The target was a bacterial DNA-binding protein of the MmcQ/YjbR family.

Target sequence: MDADAFRRTALEMPDATESAHGRHPDFRVRNKVFATLGYPDAAWGMVKLTPEQQEVVVGAHPEVFRPSTGAWGRGGSTLVRLEALDPATAVSVLRMAWENVTATRRAARPASSARPRTGRP

Starting minibinder sequence: QPMRFSLAEVLARFARAPSRSRELREFVRRGLREARAGGRVDLREAARAVRAYRRAQRTGRPDELEREVREVLRRRPQ

Folding the sequences together gives this model.
Amino acid sequence: MDADAFRRTALEMPDATESAHGRHPDFRVRNKVFATLGYPDAAWGMVKLTPEQQEVVVGAHPEVFRPSTGAWGRGGSTLVRLEALDPATAVSVLRMAWENVTATRRAARPASSARPRTGRP
Amino acid sequence: QPMRFSLAEVLARFARAPSRSRELREFVRRGLREARAGGRVDLREAARAVRAYRRAQRTGRPDELEREVREVLRRRPQ
Repeated sequence: MDADAFRRTALEMPDATESAHGRHPDFRVRNKVFATLGYPDAAWGMVKLTPEQQEVVVGAHPEVFRPSTGAWGRGGSTLVRLEALDPATAVSVLRMAWENVTATRRAARPASSARPRTGRP
Repeated sequence: QPMRFSLAEVLARFARAPSRSRELREFVRRGLREARAGGRVDLREAARAVRAYRRAQRTGRPDELEREVREVLRRRPQ
């Protein structure tokens, strides 16, 4: 598929919005990124999977999926080669990334903890 | 159509780099045999099996993998 088709598929997810940092579109729900476009270059998208989901898709379709570099990749961020991505596969992985964000309700995090001197990134 | 995966192929990747634990290696082999009988699963189900393996690897409790594989296979009559 091309970048426009990937973009449209991402925005079809419920409550999805498009933002951008510099020249790289990102797609968000509840202000959390679940996918991006144009990184590392125009041939690629990215979906935020769990590390376990990443291992499954990279193992099954290494021609389409590869881990992002560094800590992003270790956290499950997964690059998608747009030229090799079919529409049904795109819907499946974009929905999974969207569900990973929306299923994480965050109500369980304590908000009253004292912040460390170094802060959190 | 949604992505479908052979759970046997997913688990076979672990067999190429097995745990040092003999018990965990044996449970992976049993899980693989059951998965070969169960056909294809979706991404969420395949990831559950991977997560169960990683937990069993960390805790040394390999029966969790077998139980999760059976649960995934039981829920797949589509």

All structures and effects on binding reported here were computed, and none was measured in an experiment.

Step 1 changed binder arginine 13 to asparagine and arginine 54 to glutamate, and predicted affinity fell sharply. Arg13, in the binder's first helix, had rested on target Gly59 and hydrogen-bonded to its backbone, while binder Arg54, in the third helix, had formed a salt bridge with target Glu55. The variant could not be placed reliably on the target. Asparagine may have been too short, and glutamate may have been repelled by the acidic surface. The starting design remained the template, the best design so far and the basis for further swaps.

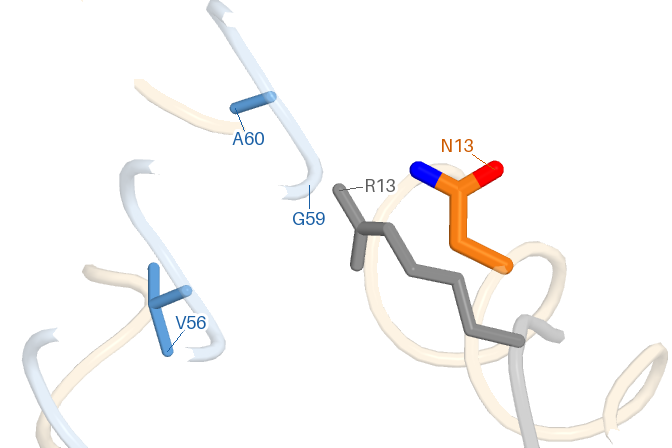
Arginine 13 to asparagine, overlaid on the template's pose, with the old side chain in gray, the new one in orange and target Val56, Gly59 and Ala60 in blue. In every panel, a dashed line is a polar contact in that particular model; the text counts only contacts that most of the models share.

Step 2, methionine 3 to proline with glutamate 71 to arginine, was predicted to bind much worse. Met3, in the binder's opening loop, had lain against target Val57, Phe65, Thr89 and Ser92, with a backbone hydrogen bond to Ser92. Proline reached only target Ala88 and Ser92 and lost that bond, plausibly because it is short, rigid and has no backbone NH. Binder position 71 made no lasting target contact in either form.

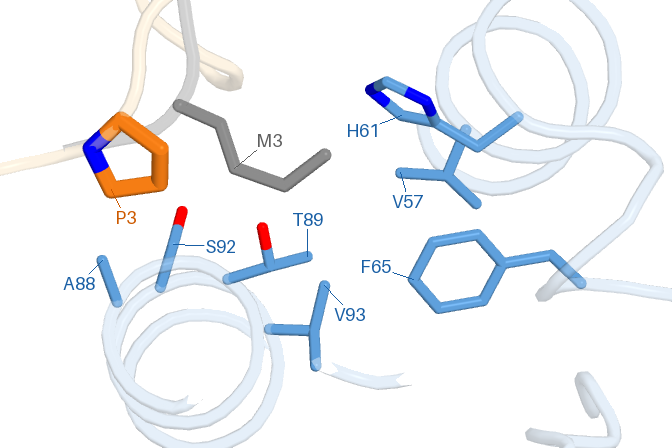
Methionine 3 to proline, with target residues including Val57, Phe65, Ala88, Thr89 and Ser92.

In step 3, alanine 17 to lysine and valine 72 to alanine raised predicted affinity greatly. Binder Ala17, in a loop, had made no lasting contact, whereas lysine just grazed target Glu55. Position 72, in the binder's fourth helix, stayed out of the interface, and binder Arg54 gained a salt bridge to target Glu52. Extra positive charge beside these glutamates may have helped, although the swaps were not tested apart. Both were carried into the new template.

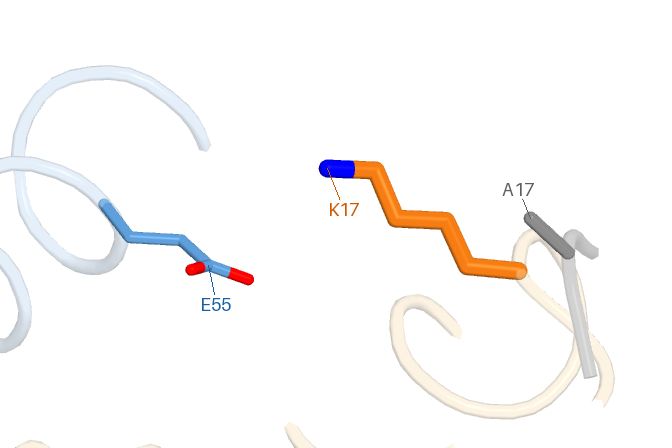
Alanine 17 to lysine, with target Glu55.

Step 4 swapped arginine 36 to leucine and arginine 76 to alanine, and the design was predicted to bind far worse. Neither binder position, one in the second helix and one in the tail, held a lasting target contact before or after, so the contacts did not explain the loss. Reduced positive charge or an effect on the binder's fold was possible.

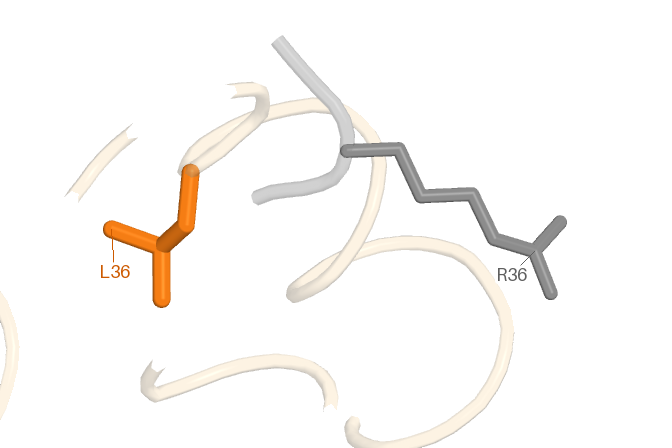
Arginine 36 to leucine, with the old binder overlaid on the new pose and no target residue near enough to draw.

With leucine 43 to methionine and arginine 54 to glutamate in step 5, predicted affinity dropped steeply. Leu43, in the binder's third helix, had nestled among target Gln53, Val56, Val57 and Met96. The binder shifted, and methionine met target Val57, Phe65, Ser92 and Met96. Binder position 54 gave up its salt bridges to target Glu52 and Glu55; the glutamate hydrogen-bonded to target Thr50 but sat against the like charge of Glu52. Binder Arg44 also lost its contact with target Met96 and its salt bridge to Glu99. Repulsion and a poorer hydrophobic fit could both have contributed.

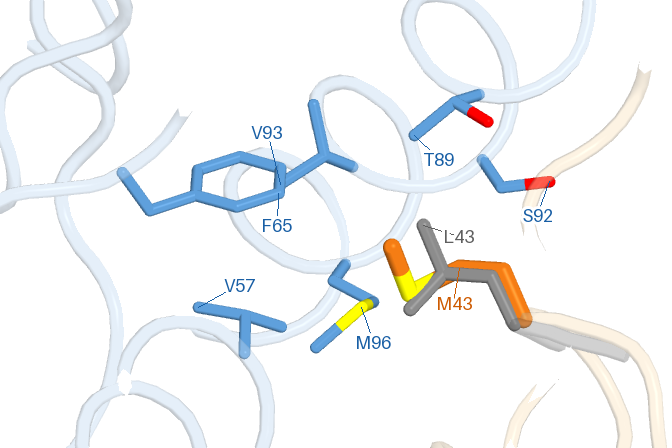
Leucine 43 to methionine, with the old binder overlaid on the new pose, near target Val57, Phe65, Ser92 and Met96.

Step 6 took phenylalanine 5 to tryptophan and leucine 43 to phenylalanine, and was predicted to bind much worse. Binder Phe5, in the opening loop, had covered target Val56 and Ala60, sharing Val56 with binder Leu43. No dependable binding arrangement emerged. Both swaps kept the hydrophobic character but added bulk, which suggested limited room on this patch.

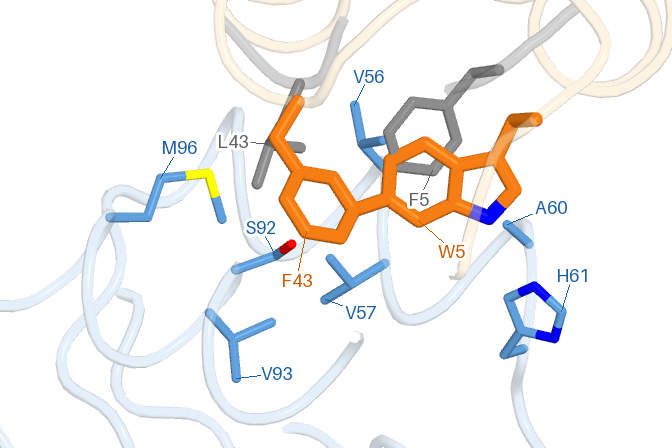
Leucine 43 to phenylalanine and phenylalanine 5 to tryptophan, with target residues including Val56, Val57, Ala60 and Met96.

Step 7 changed alanine 47 to glycine and alanine 49 to isoleucine, and predicted affinity rose. Both lay in the binder's third helix. Ala47 had pressed against target Glu52 and Gln53, while glycine only brushed those residues and Val56. Binder position 49 had no lasting target contact either way. These contacts offered no clear reason for the gain, though isoleucine may have improved packing within the binder. The variant became the template, keeping Lys17 and Ala72.

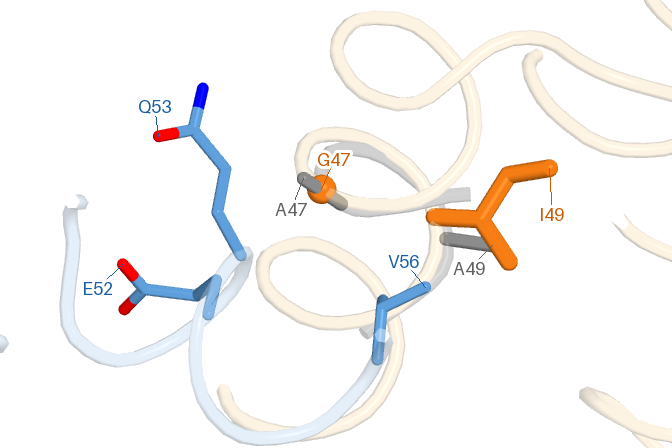
Alanine 47 to glycine and alanine 49 to isoleucine, with target Glu52, Gln53 and Val56.

Arginine 13 to leucine and valine 50 to histidine, in step 8, lowered predicted affinity by a wide margin. In the template, binder Arg13 leaned on target Gly59, and binder Val50, in the third helix, sat against target Glu52 and Glu55. The variant's placement was too uncertain to read new contacts. Leucine lacked arginine's reach and charge, and histidine may have been too large for the valine's site.

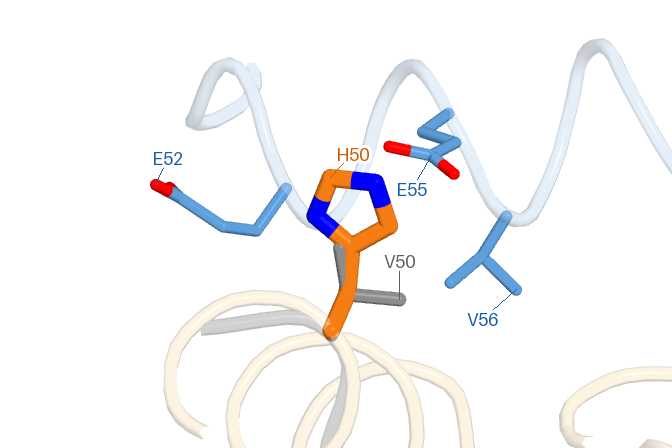
Valine 50 to histidine, overlaid on the template's pose, with target Glu52, Glu55 and Val56.

Step 9 exchanged lysine 17 to arginine and arginine 51 to lysine, leaving predicted affinity about the same. In this template binder Lys17 formed a salt bridge with target Glu55, and arginine preserved it. At position 51, in the binder's third helix, lysine kept arginine's contact with target Glu52 but not its salt bridge. Either basic residue seemed to serve at 17, and the bridge from 51 appeared dispensable. The template was kept.

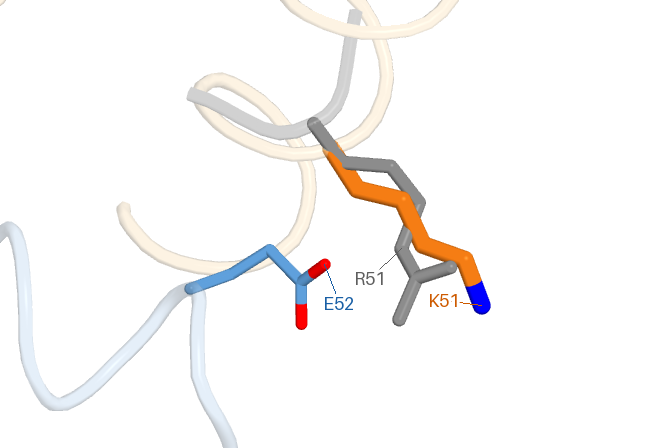
Arginine 51 to lysine, with target Glu52.

In step 10, glycine 47 to leucine with arginine 54 to valine was predicted to bind worse. Binder Leu47 made fuller contact than glycine had, meeting target Gln53 and Met96 and forming a backbone hydrogen bond to Gln53. Binder Val54 still touched target Glu52 but could not form the salt bridges. The binder moved: its Gln1 and Met3 lost their backbone hydrogen bonds to target Ser92, Met3 picked up target His61 and Val64, and binder Arg4 gained a backbone hydrogen bond to that histidine. The new contacts apparently did not make up for those lost.

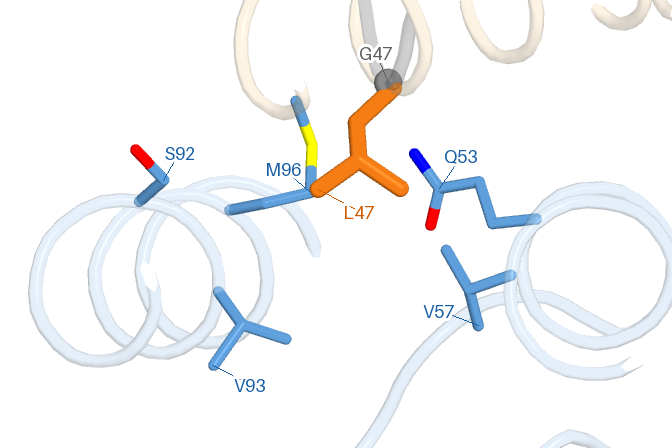
Glycine 47 to leucine, with the old binder overlaid on the new pose, near target Gln53, Val57 and Met96.

Step 11 swapped proline 2 to glutamine and arginine 54 to alanine, and predicted affinity fell heavily. Binder Pro2 had only skimmed target Ser92, whereas binder Arg54 had paired with target Glu52 and Glu55. Neither replacement kept a lasting contact. The binder slid, its Leu43 gaining target Ser92 and Val93 while its Gln1 and Met3 let go of Ser92. Arg54 may have held the binder in register, although removing proline could also have loosened the loop.

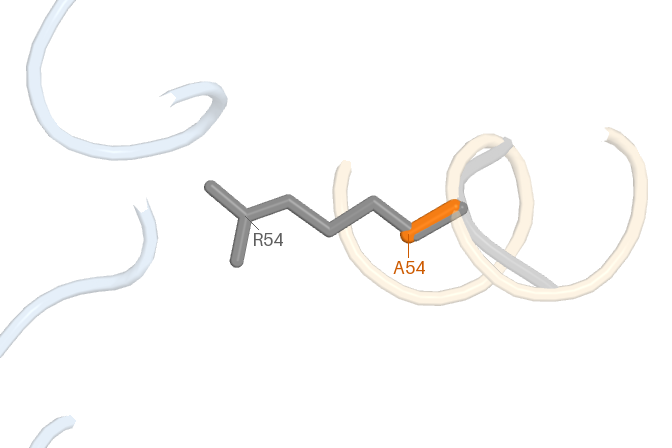
Arginine 54 to alanine, with the old binder overlaid on the new pose and no target residue within drawing distance.

Leucine 43 to isoleucine and arginine 51 to isoleucine made up step 12, which was predicted to bind far worse. Binder position 43 kept target Val57 and Met96 but traded Gln53 and Val56 for Ser92 and Val93. Binder position 51 left target Glu52 and only grazed Gln53 and Asn100. As the binder shifted, its opening loop again moved from target Ser92 toward His61 and Val64. Isoleucine branches closer to the backbone than leucine, so shape may have mattered at 43 even at equal size.

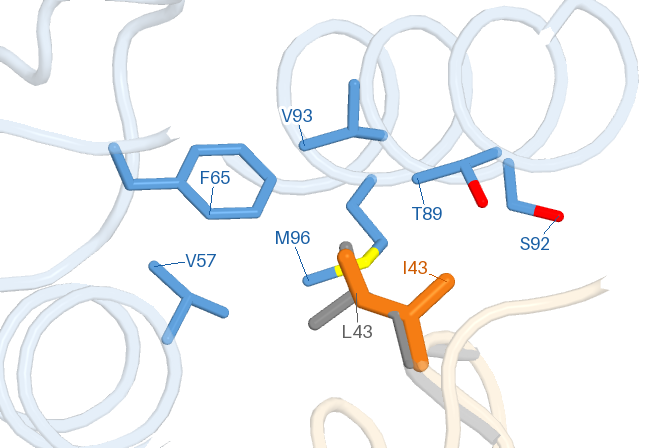
Leucine 43 to isoleucine, with the old binder overlaid on the new pose, near target Val57, Ser92, Val93 and Met96.

Step 13, methionine 3 to arginine and arginine 54 to asparagine, brought a large fall in predicted affinity. Binder Met3 had been tucked against target Phe65, Thr89 and Ser92, and binder Arg54 had bridged to target Glu52 and Glu55. No trustworthy complex was obtained. The swaps put a charge at a partly hydrophobic site and removed one from an acidic site, and either could have been costly.

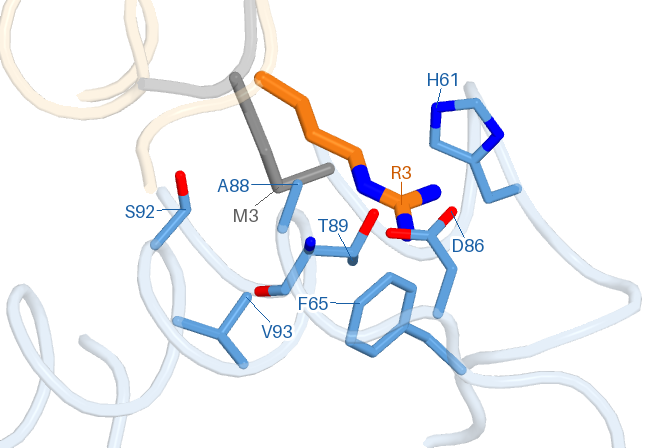
Methionine 3 to arginine, overlaid on the template's pose, with target residues including Phe65, Thr89 and Ser92.

In step 14, valine 50 to threonine and arginine 51 to glycine were predicted to leave binding essentially unchanged. Threonine, close to valine in shape, kept the contacts with target Glu52 and Glu55. Glycine lost the salt bridge to target Glu52 and scarcely reached it, further evidence that the binder's side chain at 51 contributed little. Neither swap was carried forward.

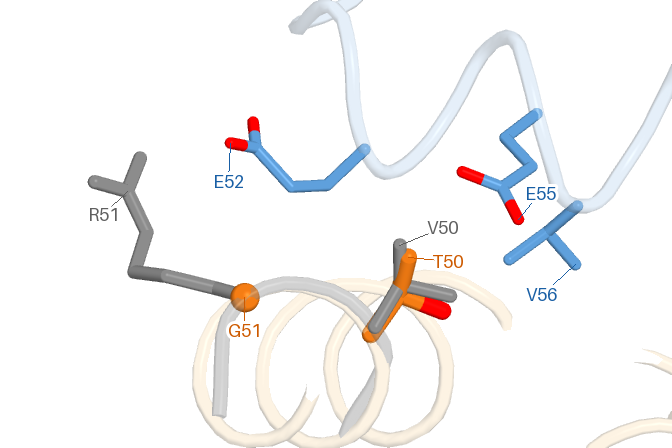
Valine 50 to threonine and arginine 51 to glycine, with target Glu52, Glu55 and Val56.

Step 15 changed arginine 40 to histidine and glycine 47 to alanine, and predicted affinity held roughly level. Binder position 40, in a loop, stayed out of the interface. Alanine restored the fuller contact with target Glu52 and Gln53, and binder Arg54 additionally touched target Pro51. This hinted that the gain in step 7 had not depended on glycine, though the accompanying swap left that uncertain. The template stayed as it was.

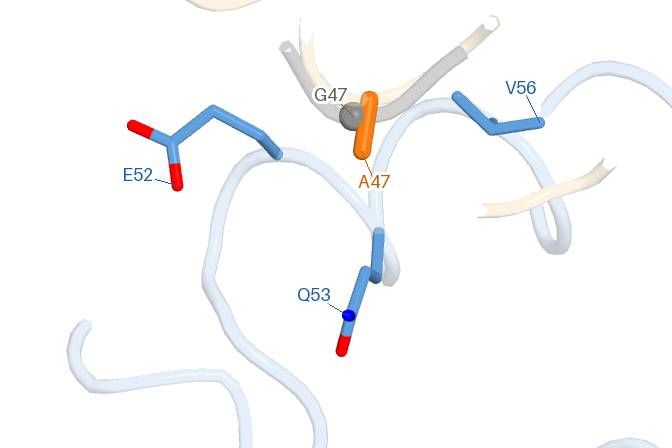
Glycine 47 to alanine, with target Glu52, Gln53 and Val56.

With arginine 13 to asparagine and arginine 44 to valine, the step 16 design was predicted to bind much worse. Binder Arg13 had lain over target Gly59, while binder Arg44, in the third helix, had run along target Met96 and formed a salt bridge with Glu99. The variant had no well-defined position on the target. The shorter, neutral side chains probably could not replace arginine's combination of reach and charge.

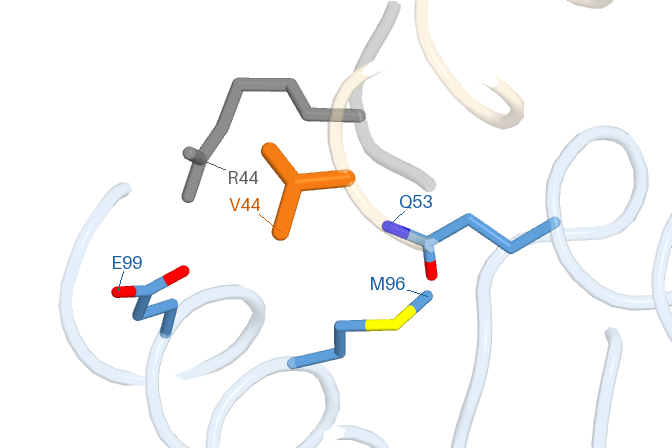
Arginine 44 to valine, with target Gln53, Met96 and Glu99.

Step 17 paired arginine 13 to serine with leucine 43 to isoleucine, and predicted affinity fell sharply. The original residues had contacted target Gly59 and the patch around target Val56, Val57 and Met96, respectively, but the new contacts could not be established. The result echoed earlier losses involving each position without separating their effects.

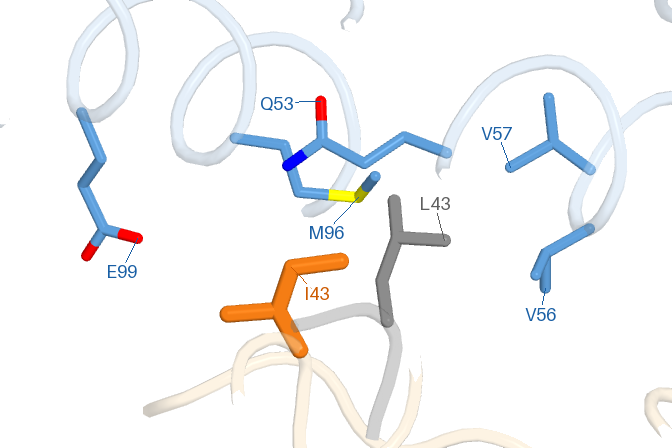
Leucine 43 to isoleucine, with target Gln53, Val56, Val57, Met96 and Glu99.

Step 18, phenylalanine 5 to tyrosine and valine 50 to tyrosine, was predicted to bind far worse. Binder Phe5 had sat on target Val56, Val57 and Ala60, and binder Val50 against target Glu52 and Glu55. The modelled complex was unreliable. A hydroxyl on the nonpolar patch may have been unfavorable, as may a large ring at 50, where small threonine had been tolerated.

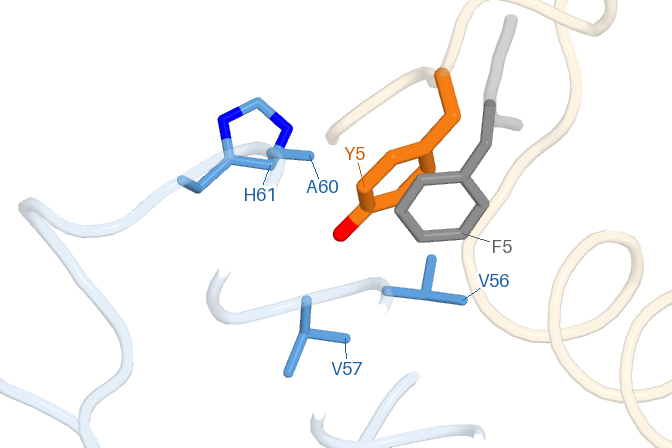
Phenylalanine 5 to tyrosine, with target Val56, Val57, Ala60 and His61.

In step 19, phenylalanine 5 to tyrosine and leucine 43 to tyrosine lowered predicted affinity greatly. The original binder residues had together covered target Val56 and Val57, and the variant found no convincing placement. As in step 6, added bulk was a plausible cause, here with the possible further cost of burying hydroxyl groups.

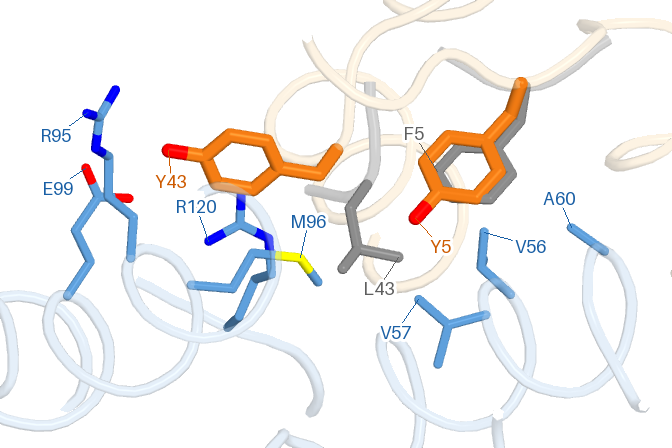
Leucine 43 to tyrosine and phenylalanine 5 to tyrosine, with target residues including Val56, Val57, Ala60 and Met96.

The best design overall was the template from step 7, carrying Lys17, Gly47, Ile49 and Ala72. It was predicted to bind far better than the start, and its interface was modelled with confidence.

Final sequence: QPMRFSLAEVLARFARKPSRSRELREFVRRGLREARAGGRVDLREAGRIVRAYRRAQRTGRPDELEREVREALRRRPQ

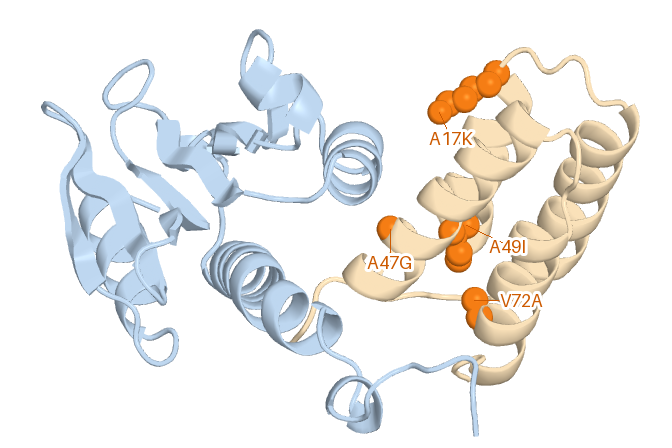
The whole final complex, with the target in pale blue, the binder in pale orange and the side chains that differ from the start as orange spheres.

The predictions favored a closely fitted hydrophobic center flanked by positive charge. Binder Phe5 and Leu43 together covered target Val56, Val57, Ala60 and Met96. Binder Met3 lay against target Phe65 and Thr89 and, along with binder Gln1, held target Ser92 through backbone hydrogen bonds. Long basic side chains suited the rim: binder Arg54 paired with target Glu52 and Glu55, binder Lys17 with target Glu55, and binder Arg44 with target Glu99, while binder Arg13 rested on target Gly59. The binder accepted lysine or arginine at 17, glycine or alanine at 47 and valine or threonine at 50, and it could do without the side chain at 51.

The predictions disfavored designs with larger or differently branched residues at binder positions 5 and 43, proline or arginine at 3, bulk at 47 or 50, or the loss of arginine at 13, 44 or 54. Because every swap came paired with another, these preferences were inferences, best supported where losses recurred, at 5, 13, 43 and 54. Removing binder Arg36 and Arg76 together was also predicted to be costly, so lying outside the interface did not make a residue safe to change.